User: What chemical problem does this site on the DUF1638 domain-containing protein from Sporomusa pose for a nanobody?

Model: It mixes aromatic and aliphatic side chains with charges and exposed backbone, so a binder must cover greasy surface without stranding polar groups. All structures and binding outcomes here are computed rather than measured.

User: Here are the sequences, numbered sequentially rather than by an antibody scheme.

Target: MKVCFLGCGIFQLELDKVIAEFEQEQLFDCEFSTVYLPLRVHVDLKKLQEKLIEALTAVQADKVILLFGEKCHPLFYEFLQGYELVRLQGANCWEIFLGELLPDGQARNPKTFYMTSSWLVRWREFFDPGWGVDDVAMRQAFAFYDTIVLVDTGVCDITDEAVLEFFEYAQVPIEIEAGDLTLFKNNMMAAVREALGAN

Starting nanobody: DVQLQESGGGSVQAGGSLTLSCTASGLDLGRYNTGWYRQAPGKERELIATINPRGDTIYKDSVQGRFIITRDNTGDNTKSTVTLQMNRLKPEDTAVYYCNTLNIRYAFSTWGQGTRVTVSS

The predicted pose of the binder on its target:
């Protein structure tokens, strides 16, 4: 049986590590594949829909796990109707990594913008000025937030230079937190079990 | 499809006024940053006004004091409208006007098709 993860390229480093662990530990009796969409496709809703449908049409797998947050496109439910997909729990990519709630069960502050170390190294692909969105508009969007929490998932280096460069762009205080892949791996395991059990 | 729809474009004499509206299907404009951009023939698209979910606004200098961006959340969060009131129009304001919505939490942006504004001398 072939199980394909089809999703946003922001997950690539974390997911490749988790899949390698699945294979090393022999947790599942299936063959894994991945298809990652470019990050700049994510930021244009019309292009995201087009490229996702194109990729779903071309995928050669028995089961497909969709690796996007539920709200990464407002109409995912509508245009994905008719595709047999396993969906992840989480409204966006950081909820897939961190969970909707704080560890003590309290709601997260809506004025906190979460990002991962993978986000930090690739943020210009998300917020590319070449798409015609002005830096003034982007900075105003960031000004809604009181704090950026940068979660270090351990899959790539966080440098002071990268943090400073992003701070100069966003103009929001950045706090760095240590993180891990435990919740993300558990979410991927649950998605694989669902894909295999639906068989 | 997520669709932004601009309306209210047309022809007007210099010194006149027009009101542009931006509405959306598939998303609530009250939760996102919304901006008006314009593109005159042969020119780059330029940002002229923005409004964020808190209601804070920013204007380009060339329209400051003449253009007013507002958001109307008429009691139903699913039907927010973003409006650009354009006063004391000049021939230089002739352009196609585009609405853009931006959400950095979910990392997406989308554009309308544009509405043409012509200001005659």
């Amino acid at each position: 049986m072939k199980v394909c993860f089809l999703g946003c390229g922001i997950f690539q480093l974390e997911l490749d590590k988790v899949i390698a662990e699945f294979e090393q530990e022999q947790l599942f009796d299936c063959e894994f594949s991945t298809v990652y969409l470019p990050l700049r496709v994510h930021v244009d809703l019309k292009k995201l829909q087009e490229k996702l449908i194109e990729a779903l049409t071309a995928v050669q797998a028995d089961k497909v796990i969709l690796l996007f947050g539920e709200k990464c496109h407002p109409l995912f439910y509508e245009f994905l109707q008719g595709y047999e997909l396993v969906r992840l729990q989480g409204a966006n990519c950081w909820e897939i990594f961190l969970g909707e709630l704080l560890p003590d069960g309290q709601a997260r502050n809506p004025k906190t913008f979460y990002m991962t170390s993978s986000w930090l190294v690739r943020w210009r692909e998300f917020f590319d000025p070449g798409w015609g969105v002005d830096d003034v508009a982007m900075r105003q969007a960031f000004a809604f937030y009181d704090t950026i929490v940068l979660v270090d998932t351990g899959v790539c280096d966080i440098t002071d230079e990268a943090v400073l460069e992003f701070f100069e762009y966003a103009q929001v205080p950045i706090e760095i937190e240590a993180g891990d892949l435990t919740l993300f791996k558990n979410n991927m395991m649950a998605a694989v079990r669902e894909a295999l059990g639906a068989n | 499809d997520v669709q932004l729809q601009e309306s209210g474009g047309g022809s007007v004499q210099a010194g006149g006024s027009l009101t542009l509206s931006c509405t959306a299907s598939g998303l609530d404009l009250g939760r996102y940053n919304t901006g008006w951009y314009r593109q005159a023939p042969g020119k780059e698209r330029e940002l002229i006004a923005t409004i964020n979910p808190r209601g804070d606004t920013i204007y380009k200098d060339s329209v400051q004091g003449r253009f007013i961006i507002t958001r109307d959340n008429t009691g139903d969060n699913t039907k927010s409208t973003v409006t650009l009131q354009m006063n004391r129009l000049k021939p230089e304001d002739t352009a196609v006007y585009y609405c853009n919505t931006l959400n950095i939490r979910y990392a997406f942006s989308t554009w309308g098709q544009g509405t043409r504004v012509t200001v005659s001398s």

The starting design is our running best. Take binder edits L102I and S109N in CDR3. L102 touches target M138, and S109 pairs its backbone with target V43 and L45. Is predicted binding better or worse?

Model: Better, so both edits carry forward. I102 meets target W131, V133 and A141, while N109 hydrogen-bonds to the backbones of V43 and W131. The amide plausibly bridges these segments, though neither edit is isolated.

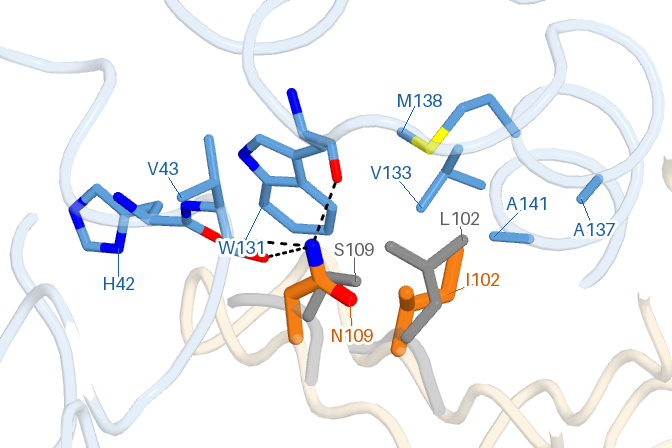
L102I and S109N near target V43, W131, V133 and A141, with old side chains gray, new ones orange and target residues blue. Each close-up shows one of several predicted models, with close polar atoms joined by dashes; the text goes by what most predictions agree on, which may be fewer bonds.

User: Next is N33R in CDR1, where the asparagine touches target A141. Predicted gain, loss or wash?

Model: A large loss. No reliable complex emerges, perhaps because long, charged arginine cannot fit against this target helix.

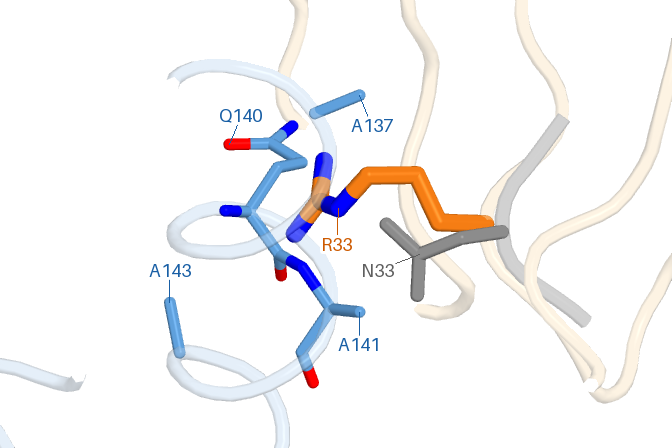
N33R laid onto the earlier pose, near target A137, Q140 and A141.

User: Y106 lies against target K71, A91 and N92, and F108 against L45 and P74. With Y106F and F108Y, is the binder predicted to be less sticky?

Model: No, about equally sticky, so neither is kept. F106 retains the same neighbors, and Y108 adds target C72, H73 and a hydrogen bond to the K71 backbone. The edits could be neutral or offset each other.

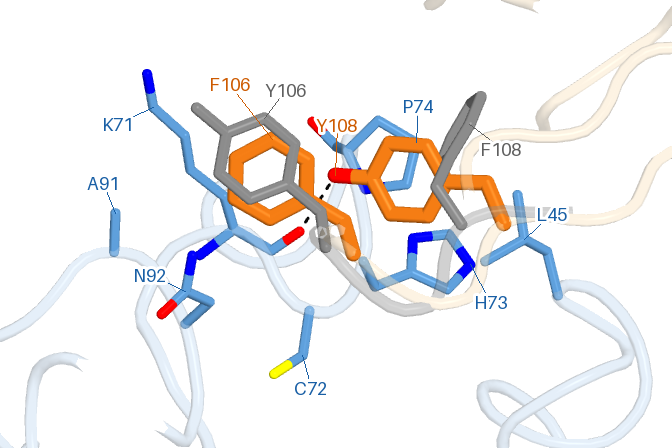
Y106F and F108Y near target L45, K71, P74 and N92.

User: N33 touches target A141, and I102 touches W131, V133 and A141. True or false: N33Y with I102L is predicted to outperform the running best.

Model: False, it falls far behind, with no dependable binding arrangement. Leucine is the starting residue at 102, so bulk at 33 is the likelier problem.

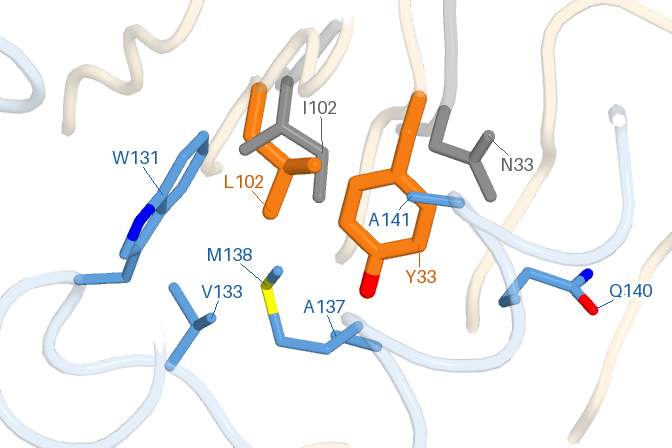
N33Y and I102L near target W131, V133, Q140 and A141.

User: I104 sits among target F113, F127, W131, A141, F142 and Y145. Would I104Y bind better or worse in the model?

Model: Far worse, and its placement is uncertain. This aromatic pocket probably lacks room for another ring.

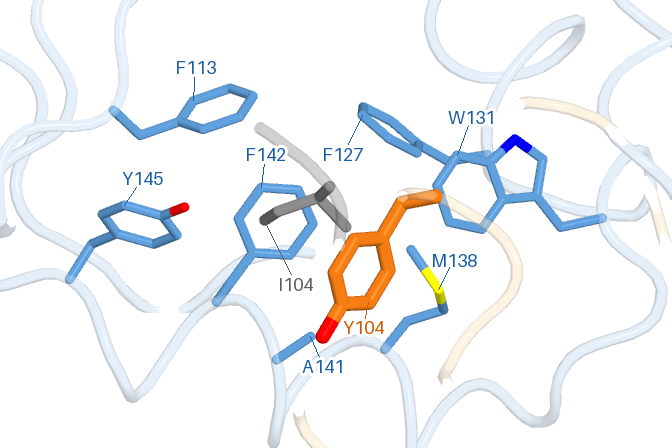
I104Y laid onto the earlier pose, among target F113, F127, F142 and Y145.

User: Now R105E and A107L. R105 only grazes target N92, W94, P110, F113 and Y145, while A107 contacts H42 and F126. Predicted gain, loss or wash?

Model: A gain, and both join the running best. E105 stays peripheral, whereas L107 adds target W119 and F127, plus a backbone hydrogen bond to H42. Leucine may fill hydrophobic space that alanine leaves empty, but the charge reversal could also contribute.

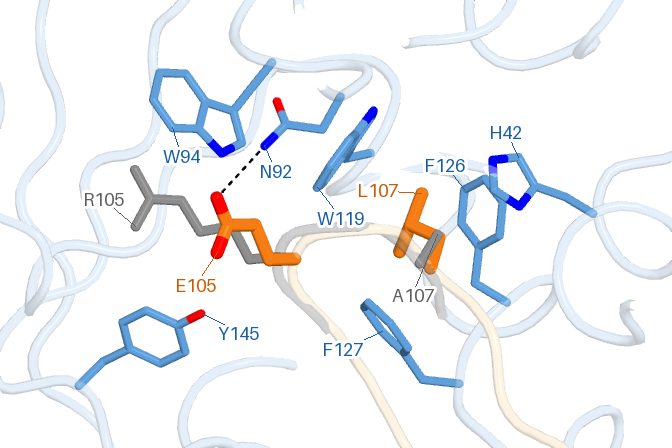
R105E and A107L near target H42, N92, W119, F126 and F127.

User: I102 now contacts target W131, V133 and M138, and E105 skims N92, W94, F113 and Y145. Do I102V and E105R make the modelled binder less sticky?

Model: Yes, less sticky. V102 loses target W131, and R105 makes a backbone hydrogen bond to N92. Either the shorter side chain or the restored positive charge could be responsible.

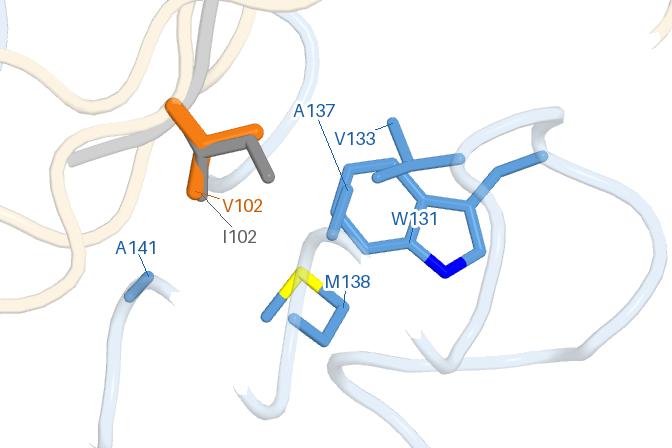
I102V near target W131, V133 and M138.

User: I104 is nestled against target F113, F127, A141, F142 and Y145. True or false: I104W would beat the running best in predicted binding.

Model: False, it does far worse. Tryptophan also reaches target W119 and M138, but binder L107 loses F127 and binder L27 loses P74. As with tyrosine, crowding seems likely: more contact need not mean better fit.

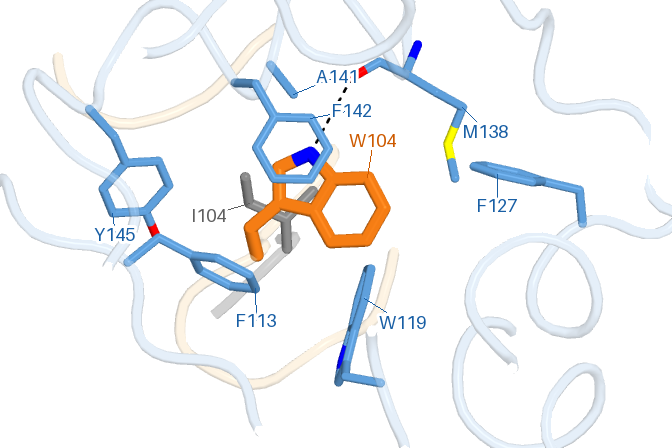
I104W among target F113, W119, F127, M138 and F142.

User: In CDR2, N52 touches target Q140 and the D56 backbone hydrogen-bonds to it. Is the prediction for N52Q with D56Y better or worse?

Model: Worse. Q52 gains a hydrogen bond to the target Q140 backbone and Y56 keeps the existing bond, while binder I104 loses target F127. These contacts offer no clear explanation.

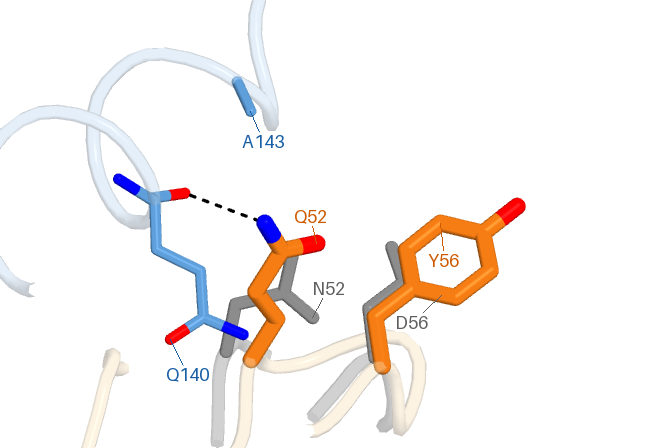
N52Q and D56Y near target Q140 and A143.

User: Consider N52Y and L107S. N52 rests against target Q140, and L107 against H42, W119, F126 and F127. Predicted gain, loss or wash?

Model: A large loss, without a trustworthy complex. Serine presumably leaves the aromatic patch uncovered, and tyrosine may crowd target Q140; either could suffice.

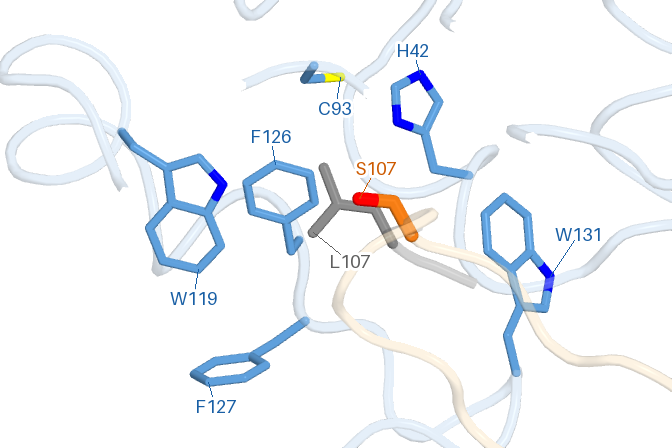
L107S near target H42, W119, F126 and F127.

User: T50 in CDR2 brushes target Q140, and I102 contacts W131, V133 and M138. Do T50E and I102V reduce predicted stickiness?

Model: Yes, they do. E50 settles against target A137 and Q140, while V102 keeps only V133. Covering a carboxylate without a positive partner may be costly, though the edits are not separated.

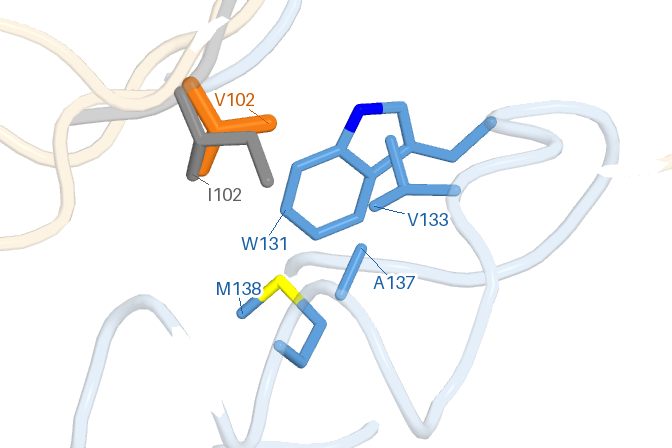
I102V near target W131, V133, A137 and M138.

User: F108 contacts target V43, L45 and P74. True or false: F108Y alone is predicted to outperform the running best.

Model: True, and it carries forward. Y108 adds target C72, while binder N33 and N52 gain hydrogen bonds to the backbones of target A137 and Q140, respectively. Subtle reseating may explain the gain, since the hydroxyl shows no bond itself. The earlier tie includes Y106F and lacks E105 and L107, so context may matter.

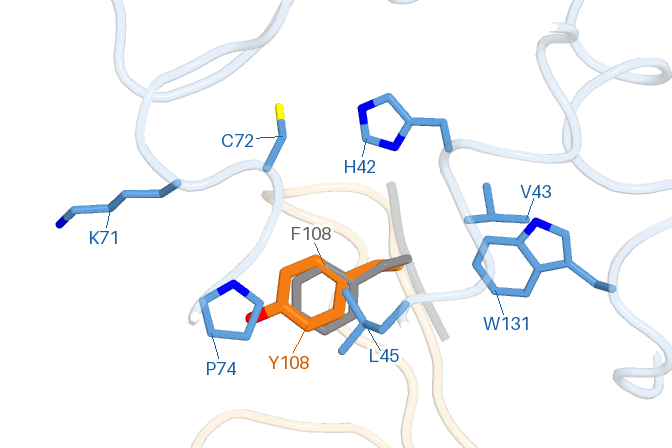
F108Y near target V43, L45, C72 and P74.

User: N52 now hydrogen-bonds to the target Q140 backbone, and Y106 touches K71, A91 and N92. Would N52Y with Y106I be predicted to bind better or worse?

Model: Far worse, with no convincing docked structure. Both variants containing N52Y behave this way, which casts suspicion on it, but losing the ring at 106 could also hurt.

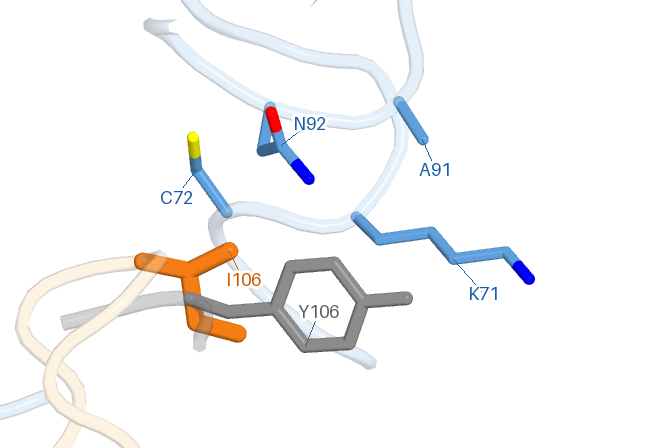
Y106I near target K71, A91 and N92.

User: What about I102T and Y106H? I102 touches target V133, A137, M138 and A141, and Y106 touches K71, A91 and N92. Predicted gain, loss or wash?

Model: A loss. T102 retains only target M138, and H106 gives up A91 while hydrogen-bonding to N92. Both edits swap hydrophobic surface for polarity, which the new bond apparently cannot repay.

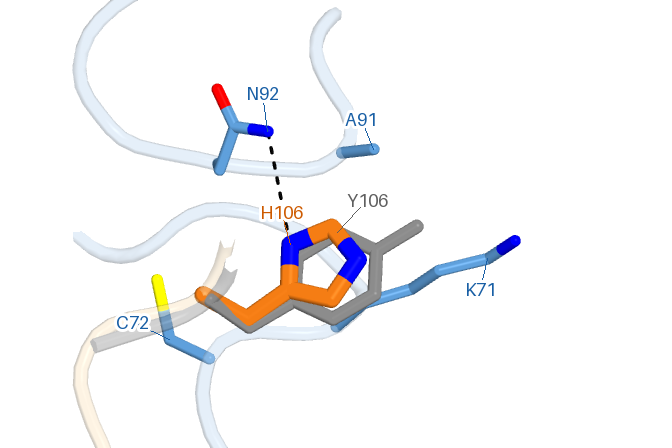
Y106H near target K71, A91 and N92.

User: N33 bonds to the target A137 backbone and touches Q140 and A141; Y106 still meets K71, A91 and N92. Is N33S with Y106F less sticky in the model?

Model: No, about the same, so the running best stays. S33 keeps only target A141, and F106 keeps its neighbors. This suggests that small size at 33 and a ring at 106 matter more than their polar groups.

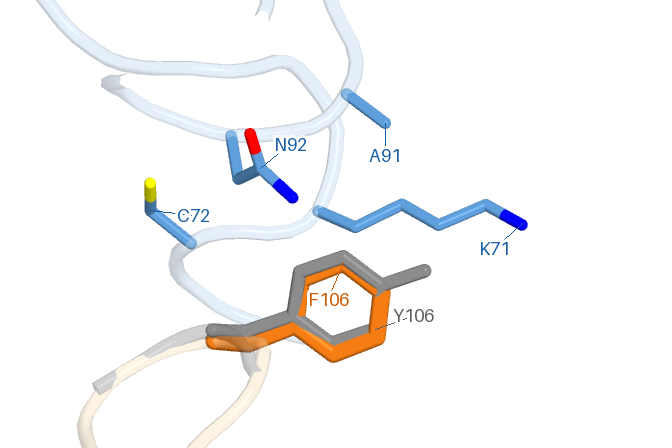
Y106F near target K71, A91 and N92.

User: L27 in CDR1 touches target P74. R54 in CDR2 lies against target F144, bonds to the A143 and F144 backbones and salt-bridges D146, though it is near positive K111. True or false: L27F with R54Y improves predicted binding.

Model: False, it underperforms. F27 keeps target P74 and Y54 keeps F144, but arginine's hydrogen bonds and salt bridge vanish. That probably outweighs relief from the nearby like charge, although L27F may contribute.

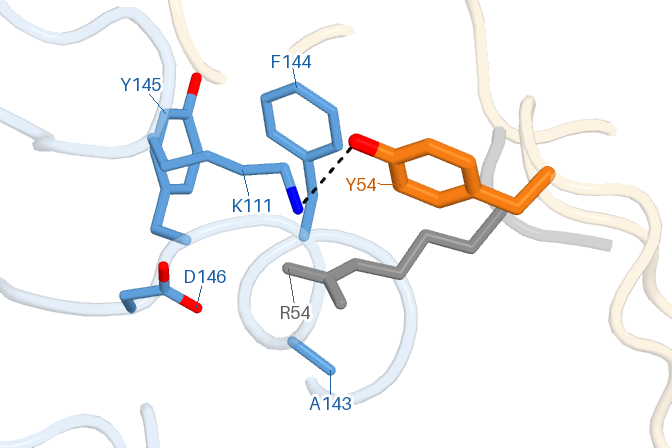
R54Y near target K111, A143, F144 and D146.

User: E105 only skims target N92 and Y145, while Y108 contacts V43, L45, C72 and P74. Are E105R and Y108G predicted to be better or worse?

Model: Far worse. R105 forms a salt bridge with target E95, but G108 scarcely reaches V43, L45 and W131. Losing the ring and loosening the loop is the likely main cost, though unproven in a paired variant.

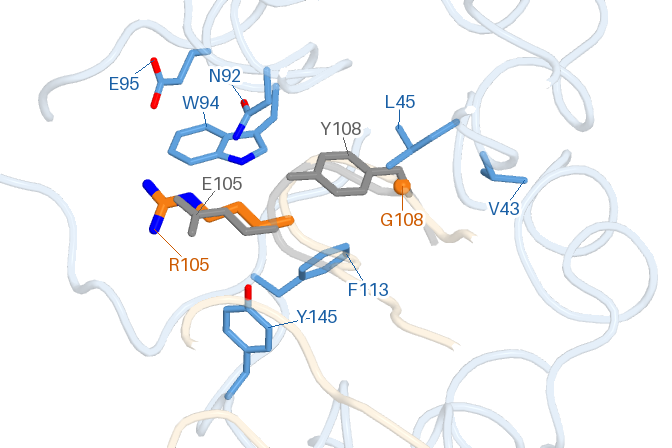
E105R and Y108G near target V43, L45, N92 and E95.

User: I102 contacts target V133, A137, M138 and A141. Is I102V alone a predicted gain, loss or wash?

Model: A wash, so isoleucine stays. Valine loses target A137 but keeps the rest. This hints that E105R and T50E drive the earlier losses with I102V, though the background differs.

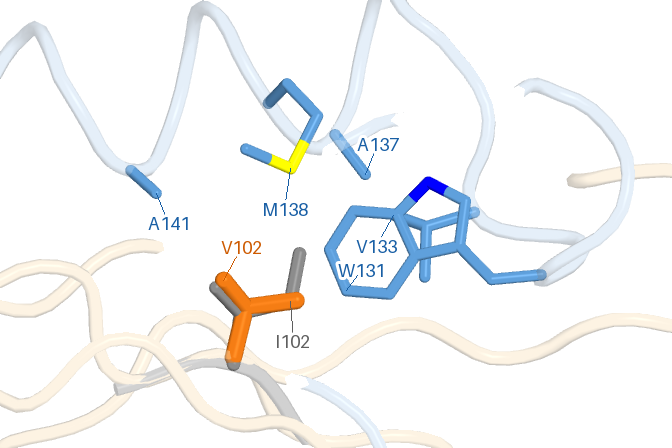
I102V near target V133, A137, M138 and A141.

User: Which design is best overall?

Model: The one carrying L102I, R105E, A107L, F108Y and S109N, all in CDR3. It is predicted to bind far better than the start, with a confidently modelled interface.

Final nanobody: DVQLQESGGGSVQAGGSLTLSCTASGLDLGRYNTGWYRQAPGKERELIATINPRGDTIYKDSVQGRFIITRDNTGDNTKSTVTLQMNRLKPEDTAVYYCNTINIEYLYNTWGQGTRVTVSS

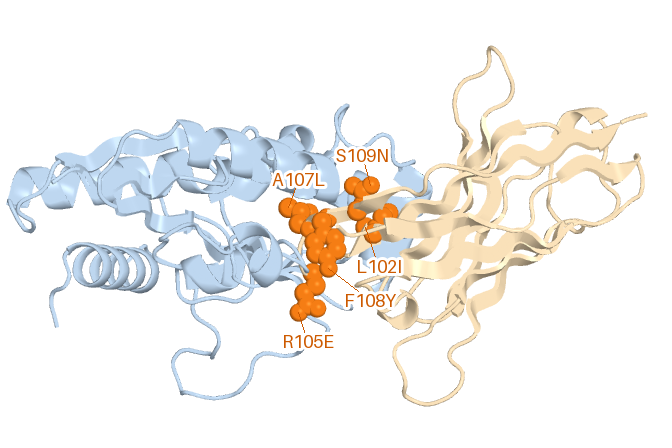
The final complex, with the target pale blue, the binder pale orange and side chains that differ from the start as orange spheres.

User: What does this target want from a binder?

Model: The predictions favor a hydrophobic CDR3 sized to fit: isoleucine or valine at 102 against target V133 and M138, isoleucine at 104 among F113, F142 and Y145, and leucine at 107 against W119, F126 and F127. They favor tyrosine or phenylalanine at binder 106 and tyrosine at 108, beside target L45 and P74.

Around that core, they favor asparagine at binder 109 bonding to the target V43 backbone, compact polar residues at 33 and 52 near target Q140, and arginine at 54 reaching target D146. Glutamate at 105 is a more tentative preference.

The clearest things to avoid are large aromatics at binder 104 and arginine at 33. Paired edits also argue against tyrosine at 33 or 52, glutamate at 50, threonine at 102, and stripping the hydrophobic side chains from 107 or 108.